Biochemist: What is the target, and where does the binder sit?

Structural biologist: It is a pentapeptide repeat-containing protein from Haloarcula, possibly just one domain of it. The binder, a nanobody, is modelled against loops and a helical stretch in the C-terminal half. All structures and outcomes here are computed, with each effect inferred by comparing predicted interfaces rather than measured.

Biochemist: The target sequence is MHITDDDVTPDDIRPDADLSGASLEDANLQNTDLSGANLSNATLRNADLSNANLQHANLNTATLSYADLSGAILYGADLAGADLRFATLTGADLRKTGLSLTEFKKAGAAVCGQEIRSVEHE

The starting nanobody is QVQLQESGGGLVQAGGSLRLSCAASGSSYEIDFMGWYRQAPGKQREFVAISDVVGSKVAGSVKGRFTISRDNAKNTVYLQMNSLEPEDTAVYYCNVFYEDKDYWGQGTQVTVSA

Here is the predicted structure of the unmutated complex.
Amino acid sequence: MHITDDDVTPDDIRPDADLSGASLEDANLQNTDLSGANLSNATLRNADLSNANLQHANLNTATLSYADLSGAILYGADLAGADLRFATLTGADLRKTGLSLTEFKKAGAAVCGQEIRSVEHE
Amino acid sequence: QVQLQESGGGLVQAGGSLRLSCAASGSSYEIDFMGWYRQAPGKQREFVAISDVVGSKVAGSVKGRFTISRDNAKNTVYLQMNSLEPEDTAVYYCNVFYEDKDYWGQGTQVTVSA
């Protein structure tokens, strides 16, 4: 696990963590459990969140541009105002985010339809 | 309706190079997002590269080896694949997002022998 924020340690990466406004650019967070975490306004540009559990996480206004979210669980996550340009969401669980597949694509996210569990069918 | 014509695949030895192309026709406007995905036998389809009119991204597993580029006059996207490894063996699919719809190419086989 690689973390660039001096005030964040590996022990802070856990369910229900308060990481609001954290600097996590380029962080290696693959396979982590961040369910219910507060990541509002966090900078996660180019972070590796592949296969992370982000169920019910608060990602409001987070910067997720270029992040790898492939296979991540985003069920019930709050992505309002998040920057998703070139984020990869292949195979991610996007149910209950309040965004359609079309909205993810318009934001510039890289998605693959066969591996996406769409919000429209819940 | 957008139609996609893929080409450039084939068999190559490890360390070699290939250039894939995908020409899109039938659009009245410039296409915002063009990209490449791949699927190896027994695996899920995975992201390889995406481009919009301003910038681009490649997957971390191919960074430094693969480059995506566009010829806007021809509505054509290219994938330059250098330093190919056997793990790059897959069917490669062109993807276009246009007028709120996804379009997929038929796929082109890339086989990298040791």

Numbering is sequential along each chain, not by an antibody scheme. The first trial combines Gly55Val and Ser56Met in CDR2 with Asn95Glu in CDR3. What do the original residues touch?

Structural biologist: Very little. Gly55 grazes target Arg85 and Phe86, Ser56 grazes target Tyr66 and Phe86, and Asn95 just reaches target Lys105. Together the substitutions are predicted to destabilize the complex. The variant has no reliable placement, and the blame cannot be assigned to any one change.

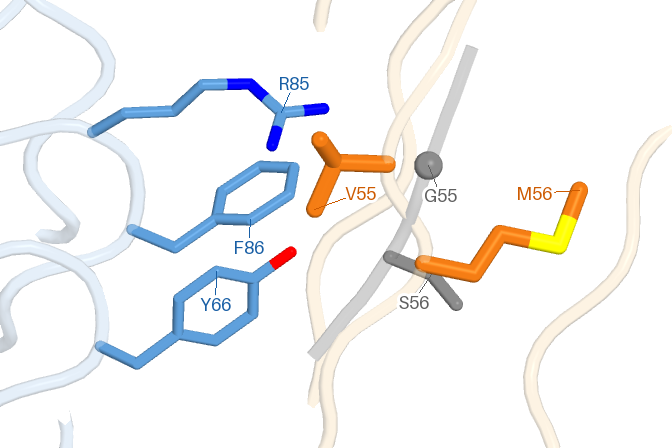
Gly55Val and Ser56Met, overlaid on the earlier pose near target Tyr66, Arg85 and Phe86, with old side chains gray, new ones orange and target residues blue. Throughout, dashed lines are the polar contacts of just the one model drawn; the text counts only contacts that most of the models share.

Biochemist: What about Asp100Lys, in CDR3?

Structural biologist: Asp100 rests against target Thr102 and forms a salt bridge with target Lys106. Reversing its charge is predicted to destabilize the complex, and the pose becomes uncertain. A lysine facing another lysine probably replaces attraction with repulsion.

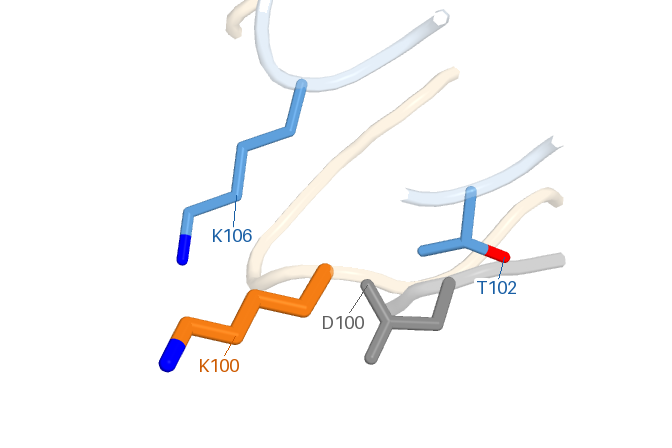
Asp100Lys beside target Thr102 and Lys106.

Biochemist: And Glu30Ser, in CDR1?

Structural biologist: Glu30 has no consistent contact with the target. The substitution is predicted to stabilize the complex, so it enters the running best. Ser30 makes no steady contact either, but binder Phe33 now packs against target Phe86. The effect may be indirect, through the shape of CDR1.

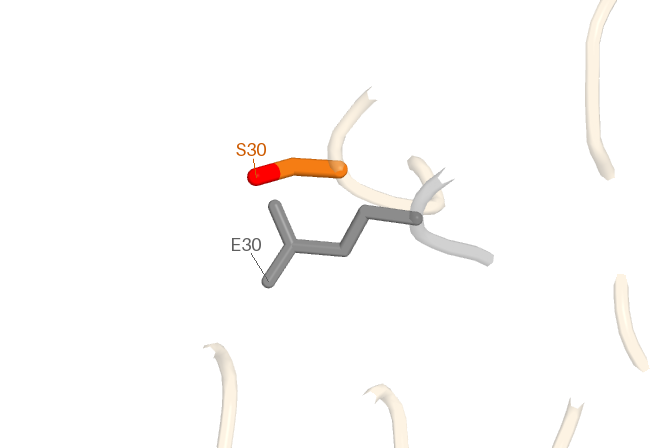
Glu30Ser, with no target residue close enough to draw.

Biochemist: Further along that loop, what does Phe33Asp do?

Structural biologist: Phe33 lies against target Phe86 and Gly108. Aspartate is predicted to destabilize the complex greatly, leaving no dependable pose. It likely removes nonpolar packing and puts a charge where shedding water is costly.

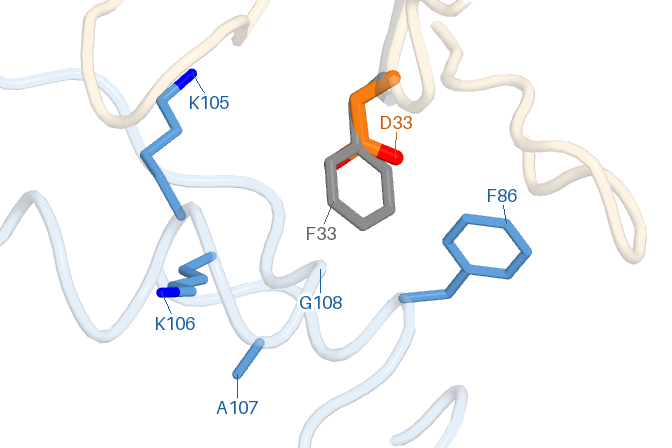
Phe33Asp, overlaid on the earlier pose near target Phe86, Lys105, Lys106 and Gly108.

Biochemist: How does Asp100Glu compare with the running best?

Structural biologist: There, Asp100 still pairs with target Lys106. Lengthening it is predicted to destabilize the complex, though with some doubt, and aspartate stays. Glu100 keeps the salt bridge and packs against target Thr102 and Lys106, so the contacts do not explain a loss. The extra flexibility may carry a cost.

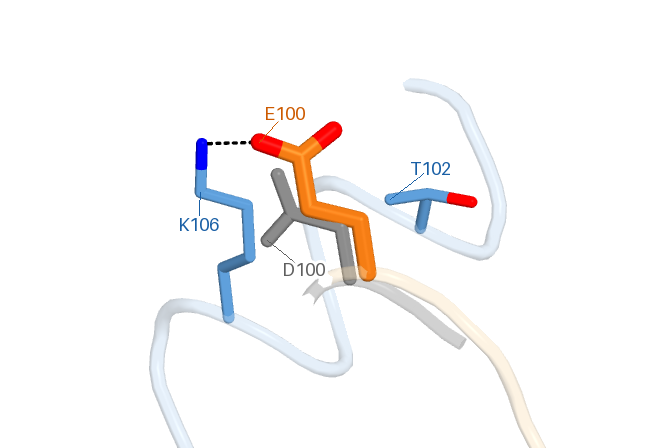
Asp100Glu beside target Thr102 and Lys106.

Biochemist: Back in CDR2, what happens with Ser56Gly?

Structural biologist: Ser56 only brushes target Tyr66 and Phe86. Even so, glycine is predicted to destabilize the complex severely, and the nanobody has no clear placement. Such light contacts hardly account for that. A second glycine beside binder Gly55 may make the loop too mobile.

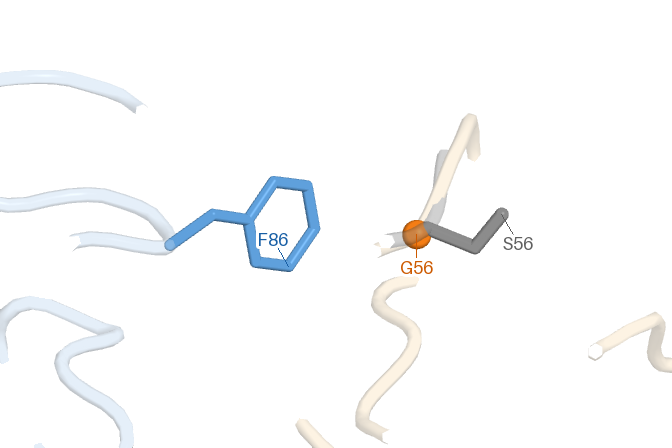
Ser56Gly near target Phe86.

Biochemist: What comes of Ser28Asn, in CDR1?

Structural biologist: Ser28 makes no steady target contact. This substitution is predicted to stabilize the complex greatly and is carried forward. Asn28 also stays off the target, while the new contacts appear in the framework: binder Tyr37 packs against target Thr90, and binder Arg45 gains a backbone hydrogen bond with target Gln114. The nanobody may sit a little differently, but the contacts do not show why.

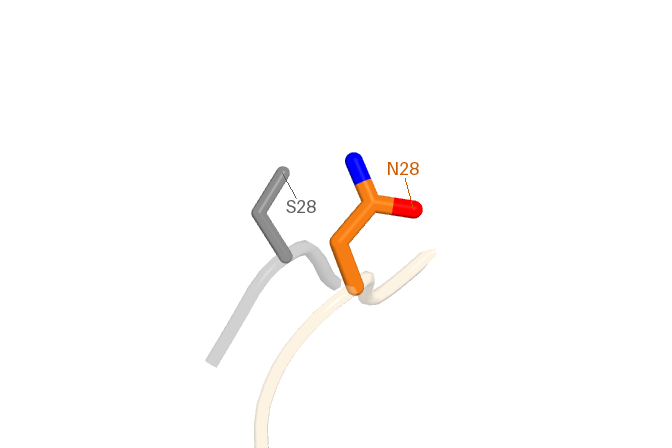
Ser28Asn, with no target residue within drawing range.

Biochemist: On that new running best, how does Asp100Trp fare?

Structural biologist: Asp100 retains its salt bridge to target Lys106. Tryptophan is predicted to destabilize the complex sharply, and no trustworthy pose emerges. A ring can lie along a lysine, but here that apparently cannot replace the charge pair, and its bulk may add crowding.

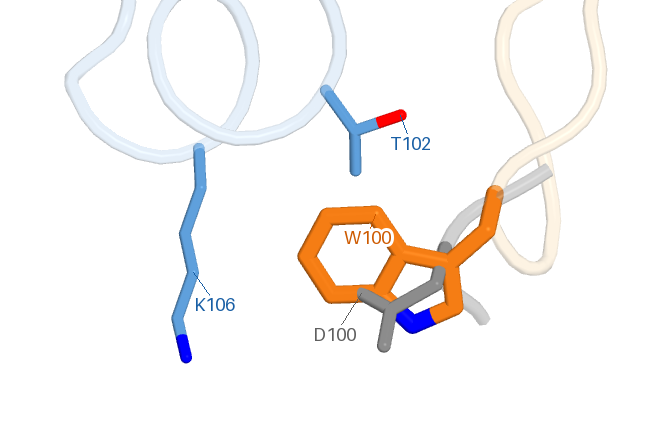
Asp100Trp beside target Thr102 and Lys106.

Biochemist: And Tyr29Phe, which removes a hydroxyl from CDR1?

Structural biologist: Tyr29 has no lasting contact with the target. In this background, the change is predicted to destabilize the complex greatly. Phe29 has no steady contact either. Binder Lys57 gains packing against target Thr88, but binder Tyr37 loses target Thr90 and binder Trp104 loses target Cys112. That weaker framework packing may explain the result, though its link to the hydroxyl is unclear.

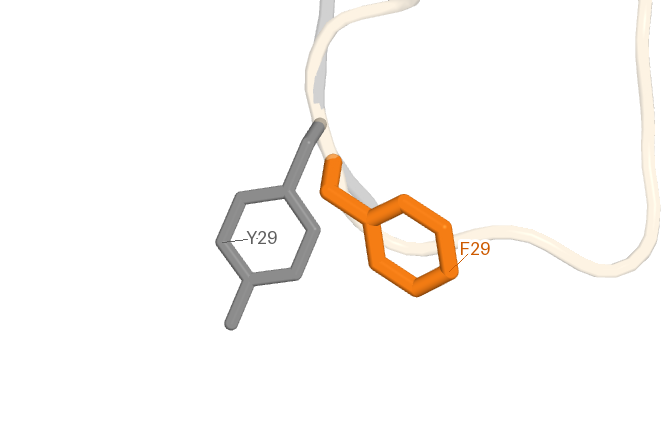
Tyr29Phe, with no target residue near enough to show.

Biochemist: What does Asn95Gln do in CDR3?

Structural biologist: In the running best, Asn95 hydrogen-bonds to target Lys105. Glutamine is predicted to destabilize the complex by a wide margin, with no settled pose. The amide chemistry is the same, so the likely problem is length: an extra methylene may misplace the group or crowd its neighbours.

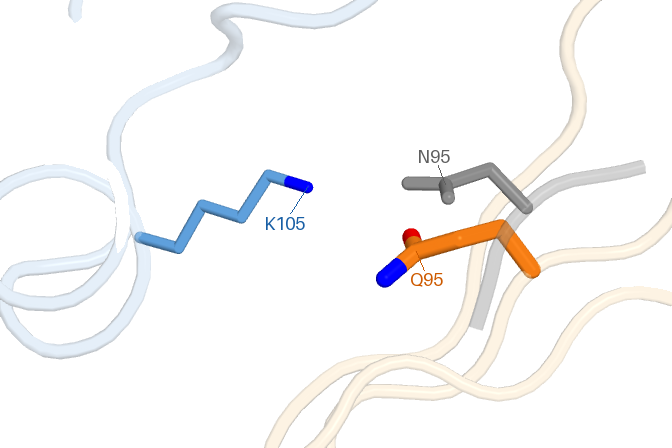
Asn95Gln beside target Lys105.

Biochemist: How about Asp100His?

Structural biologist: Again the starting point is the salt bridge with target Lys106. Histidine is predicted to destabilize the complex strongly, and the placement becomes unreliable. It is polar but offers no negative charge. Among the residues tried here, only the acids keep a well-defined pose, which suggests that the charge matters.

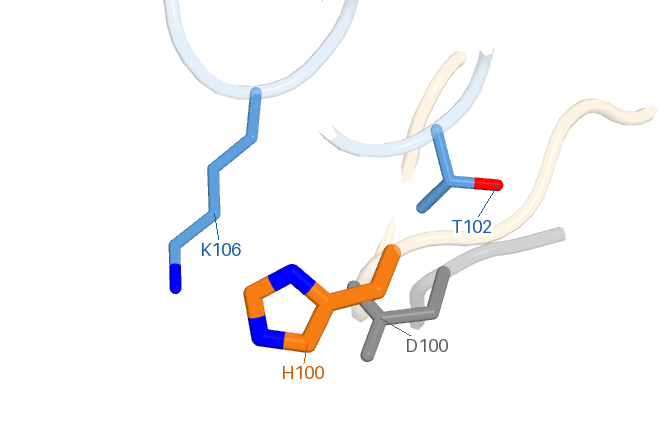
Asp100His beside target Thr102 and Lys106.

Biochemist: The next trial joins Phe33Leu in CDR1 with Ser51Arg and Val53Ala in CDR2. What happens?

Structural biologist: Beforehand, Phe33 packs against target Phe86 and Gly108, Ser51 grazes target Phe86, and Val53 has no steady contact. The set is predicted to stabilize the complex, and all three join the running best. Leu33 keeps only Gly108, Arg51 still just grazes Phe86, and Ala53 stays off the target. Binder Phe47 gains packing against target Thr90 and binder Ile50 against target Ala110, while binder Tyr37 loses its hydrogen bond to the target Val111 backbone. Closer nonpolar packing may outweigh that loss, but no single substitution can take the credit.

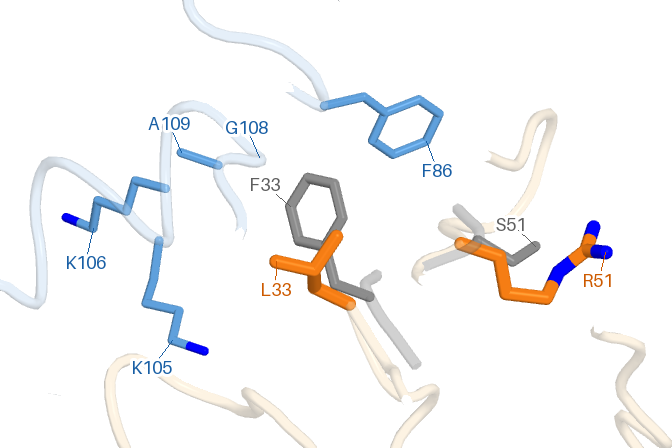
Phe33Leu and Ser51Arg near target Phe86, Lys105, Lys106 and Gly108.

Biochemist: What about Asp52Gly and Lys57Glu in CDR2, together with Asp102Phe in CDR3?

Structural biologist: Asp52 forms a salt bridge with target Arg85 and packs against target Phe86. Lys57 hydrogen-bonds to target Thr88 and the backbone of target Tyr66, Ala67 and Phe86, and lies against both aromatic residues. Binder Asp102 pairs with target Lys105. The combination is predicted to destabilize the complex drastically, with no credible pose. Removing the acids forfeits their salt bridges, and glutamate cannot donate hydrogen bonds as lysine does. Any of these could contribute.

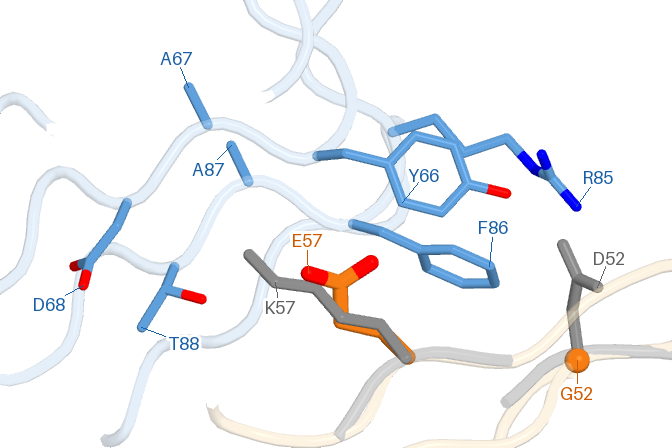
Lys57Glu and Asp52Gly, overlaid on the earlier pose near target Tyr66, Ala67, Arg85, Phe86 and Thr88.

Biochemist: And Phe97Asp, in CDR3?

Structural biologist: Phe97 packs against Thr102, Lys105 and Lys106 on the target helix. Aspartate is predicted to destabilize the complex greatly, and the pose is no longer well defined. Nearby lysines do not necessarily call for an acid. The ring probably covers their nonpolar stems, while binder Asp100 and Asp102 already meet their charged tips.

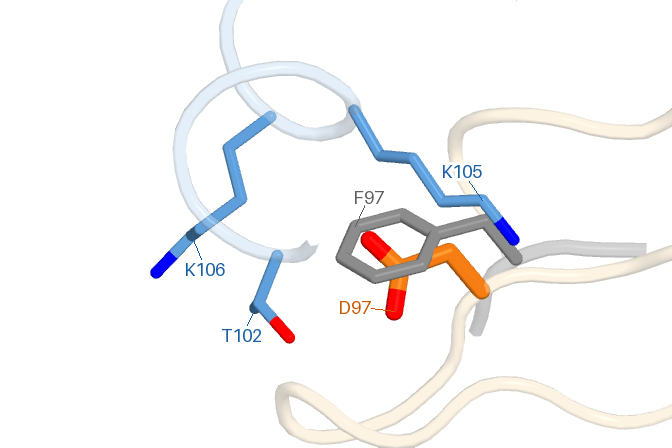
Phe97Asp beside target Thr102, Lys105 and Lys106.

Biochemist: What does Asp52Tyr do on its own?

Structural biologist: Asp52 pairs with target Arg85 and touches target Phe86. With tyrosine there, the change is predicted to destabilize the complex heavily, and no reliable arrangement is found. Any stacking it might offer seems unable to make up for the lost salt bridge, and the ring may not fit.

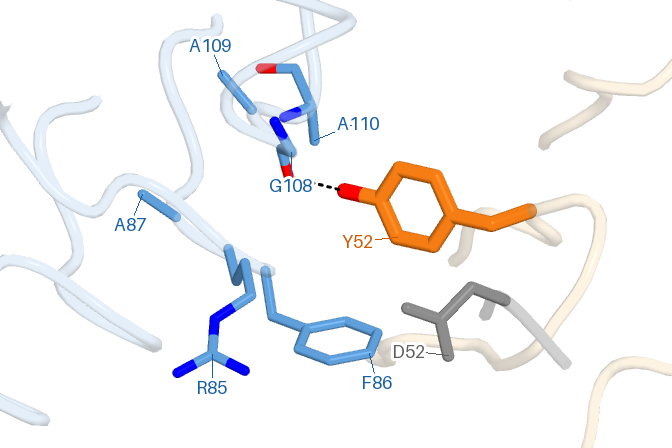
Asp52Tyr near target Arg85, Phe86, Gly108 and Ala110.

Biochemist: Tyr29Phe comes up again, now alongside Leu33, Arg51 and Ala53. What is the outcome?

Structural biologist: Tyr29 still lacks a steady target contact. This time the substitution is predicted to leave the stability of the complex about the same, and tyrosine stays. Phe29 remains off the target, while binder Leu33 picks up packing against target Lys105. The earlier framework losses do not recur, so the effect seems to depend on the surrounding sequence.

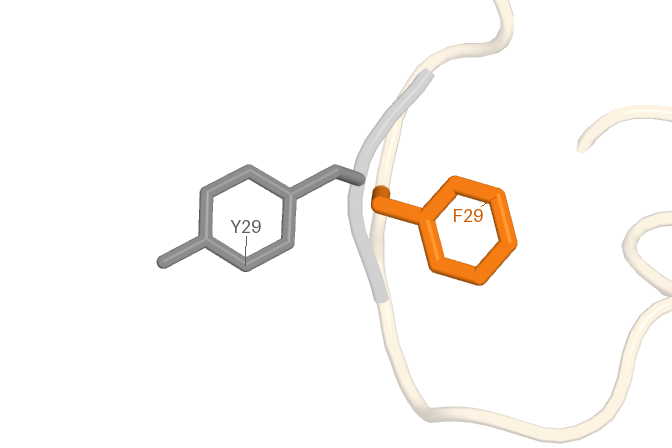
Tyr29Phe in the newer background, with no target residue close enough to draw.

Biochemist: What about Arg51Trp, in CDR2?

Structural biologist: Arg51 only skims target Phe86. Tryptophan is predicted to destabilize the complex markedly, leaving the placement uncertain. Little direct contact is at stake, so the broad, rigid ring may instead disturb binder Ile50 and Asp52 on either side, both of which engage the target.

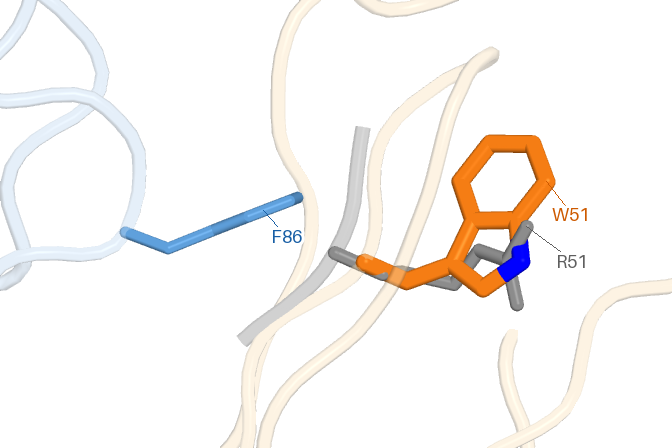
Arg51Trp near target Phe86.

Biochemist: And Arg51Gly?

Structural biologist: It starts from the same faint contact with target Phe86. Removing the side chain is predicted to make little difference to the stability of the complex, and arginine stays. Gly51 still skims Phe86, while binder Leu33 gains packing against target Lys105 and binder Asp100 against target Lys106. The arginine side chain therefore seems dispensable, even though it arrived in a favorable set.

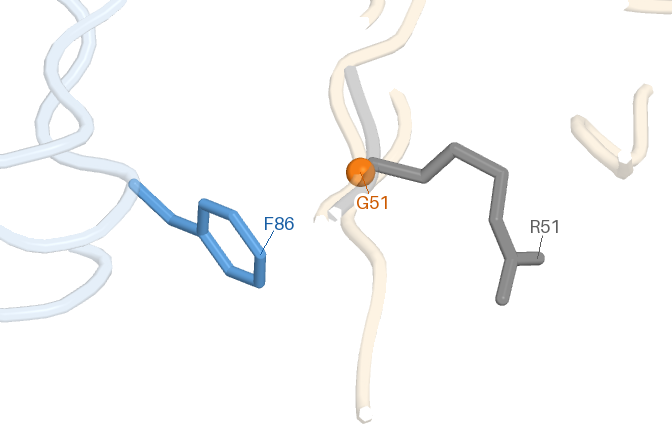
Arg51Gly near target Phe86.

Biochemist: How does Gly55Gln fare in the same loop?

Structural biologist: Gly55 lightly touches target Arg85 and Phe86. Glutamine is predicted to destabilize the complex, so it is not kept. Gln55 does pack against Phe86, and binder Asp100 gains packing against target Lys106, so the contacts do not explain the result. The loop may need a backbone shape that glycine adopts more easily.

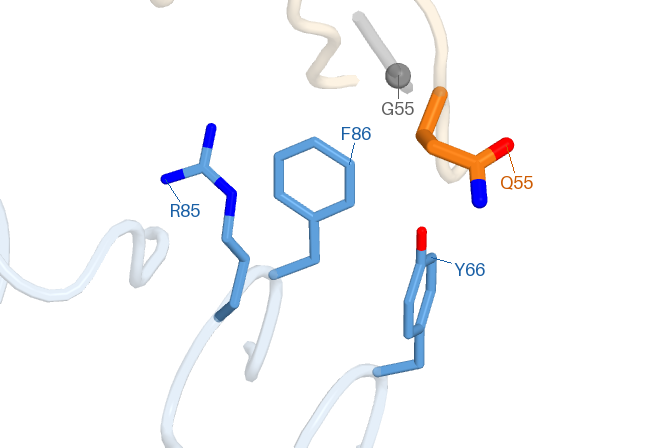
Gly55Gln near target Tyr66, Arg85 and Phe86.

Biochemist: Which design is best overall?

Structural biologist: The one carrying Ser28Asn, Glu30Ser, Phe33Leu, Ser51Arg and Val53Ala. Relative to the start, these together are predicted to stabilize the complex greatly, and the interface is modelled with confidence.

Its sequence is QVQLQESGGGLVQAGGSLRLSCAASGSNYSIDLMGWYRQAPGKQREFVAIRDAVGSKVAGSVKGRFTISRDNAKNTVYLQMNSLEPEDTAVYYCNVFYEDKDYWGQGTQVTVSA

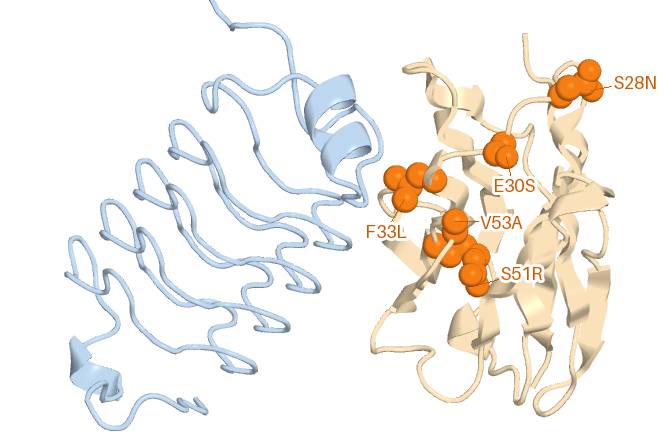
The whole final complex, with the target pale blue, the binder pale orange and side chains that differ from the start as orange spheres.

Biochemist: So what does this target want from a binder?

Structural biologist: The predictions favor short acids facing its basic residues: binder Asp52 for target Arg85, Asp100 for target Lys106 and Asp102 for target Lys105. They also favor a short amide at binder position 95 and the ring of binder Phe97 against the helix. Binder Lys57 donates hydrogen bonds to the loops around target Tyr66 and Phe86, although neither it nor Asp102 is tested alone.

Nonpolar packing carries the rest. Binder Leu33 meets target Gly108, Ile50 meets target Phe86 and Ala110, and framework Tyr37, Phe47, Arg45 and Trp104 cover target Thr88, Thr90, Ala110 and Cys112 between them. That framework role is inferred from contacts rather than from substitutions.

Away from the interface, the predictions favor binder Asn28 and Ser30, and at its edge they favor keeping Gly55 and Ser56. They argue against acids at binder positions 33 and 97, losing the acid at 52 or 100, lengthening Asn95, and putting tryptophan at 51.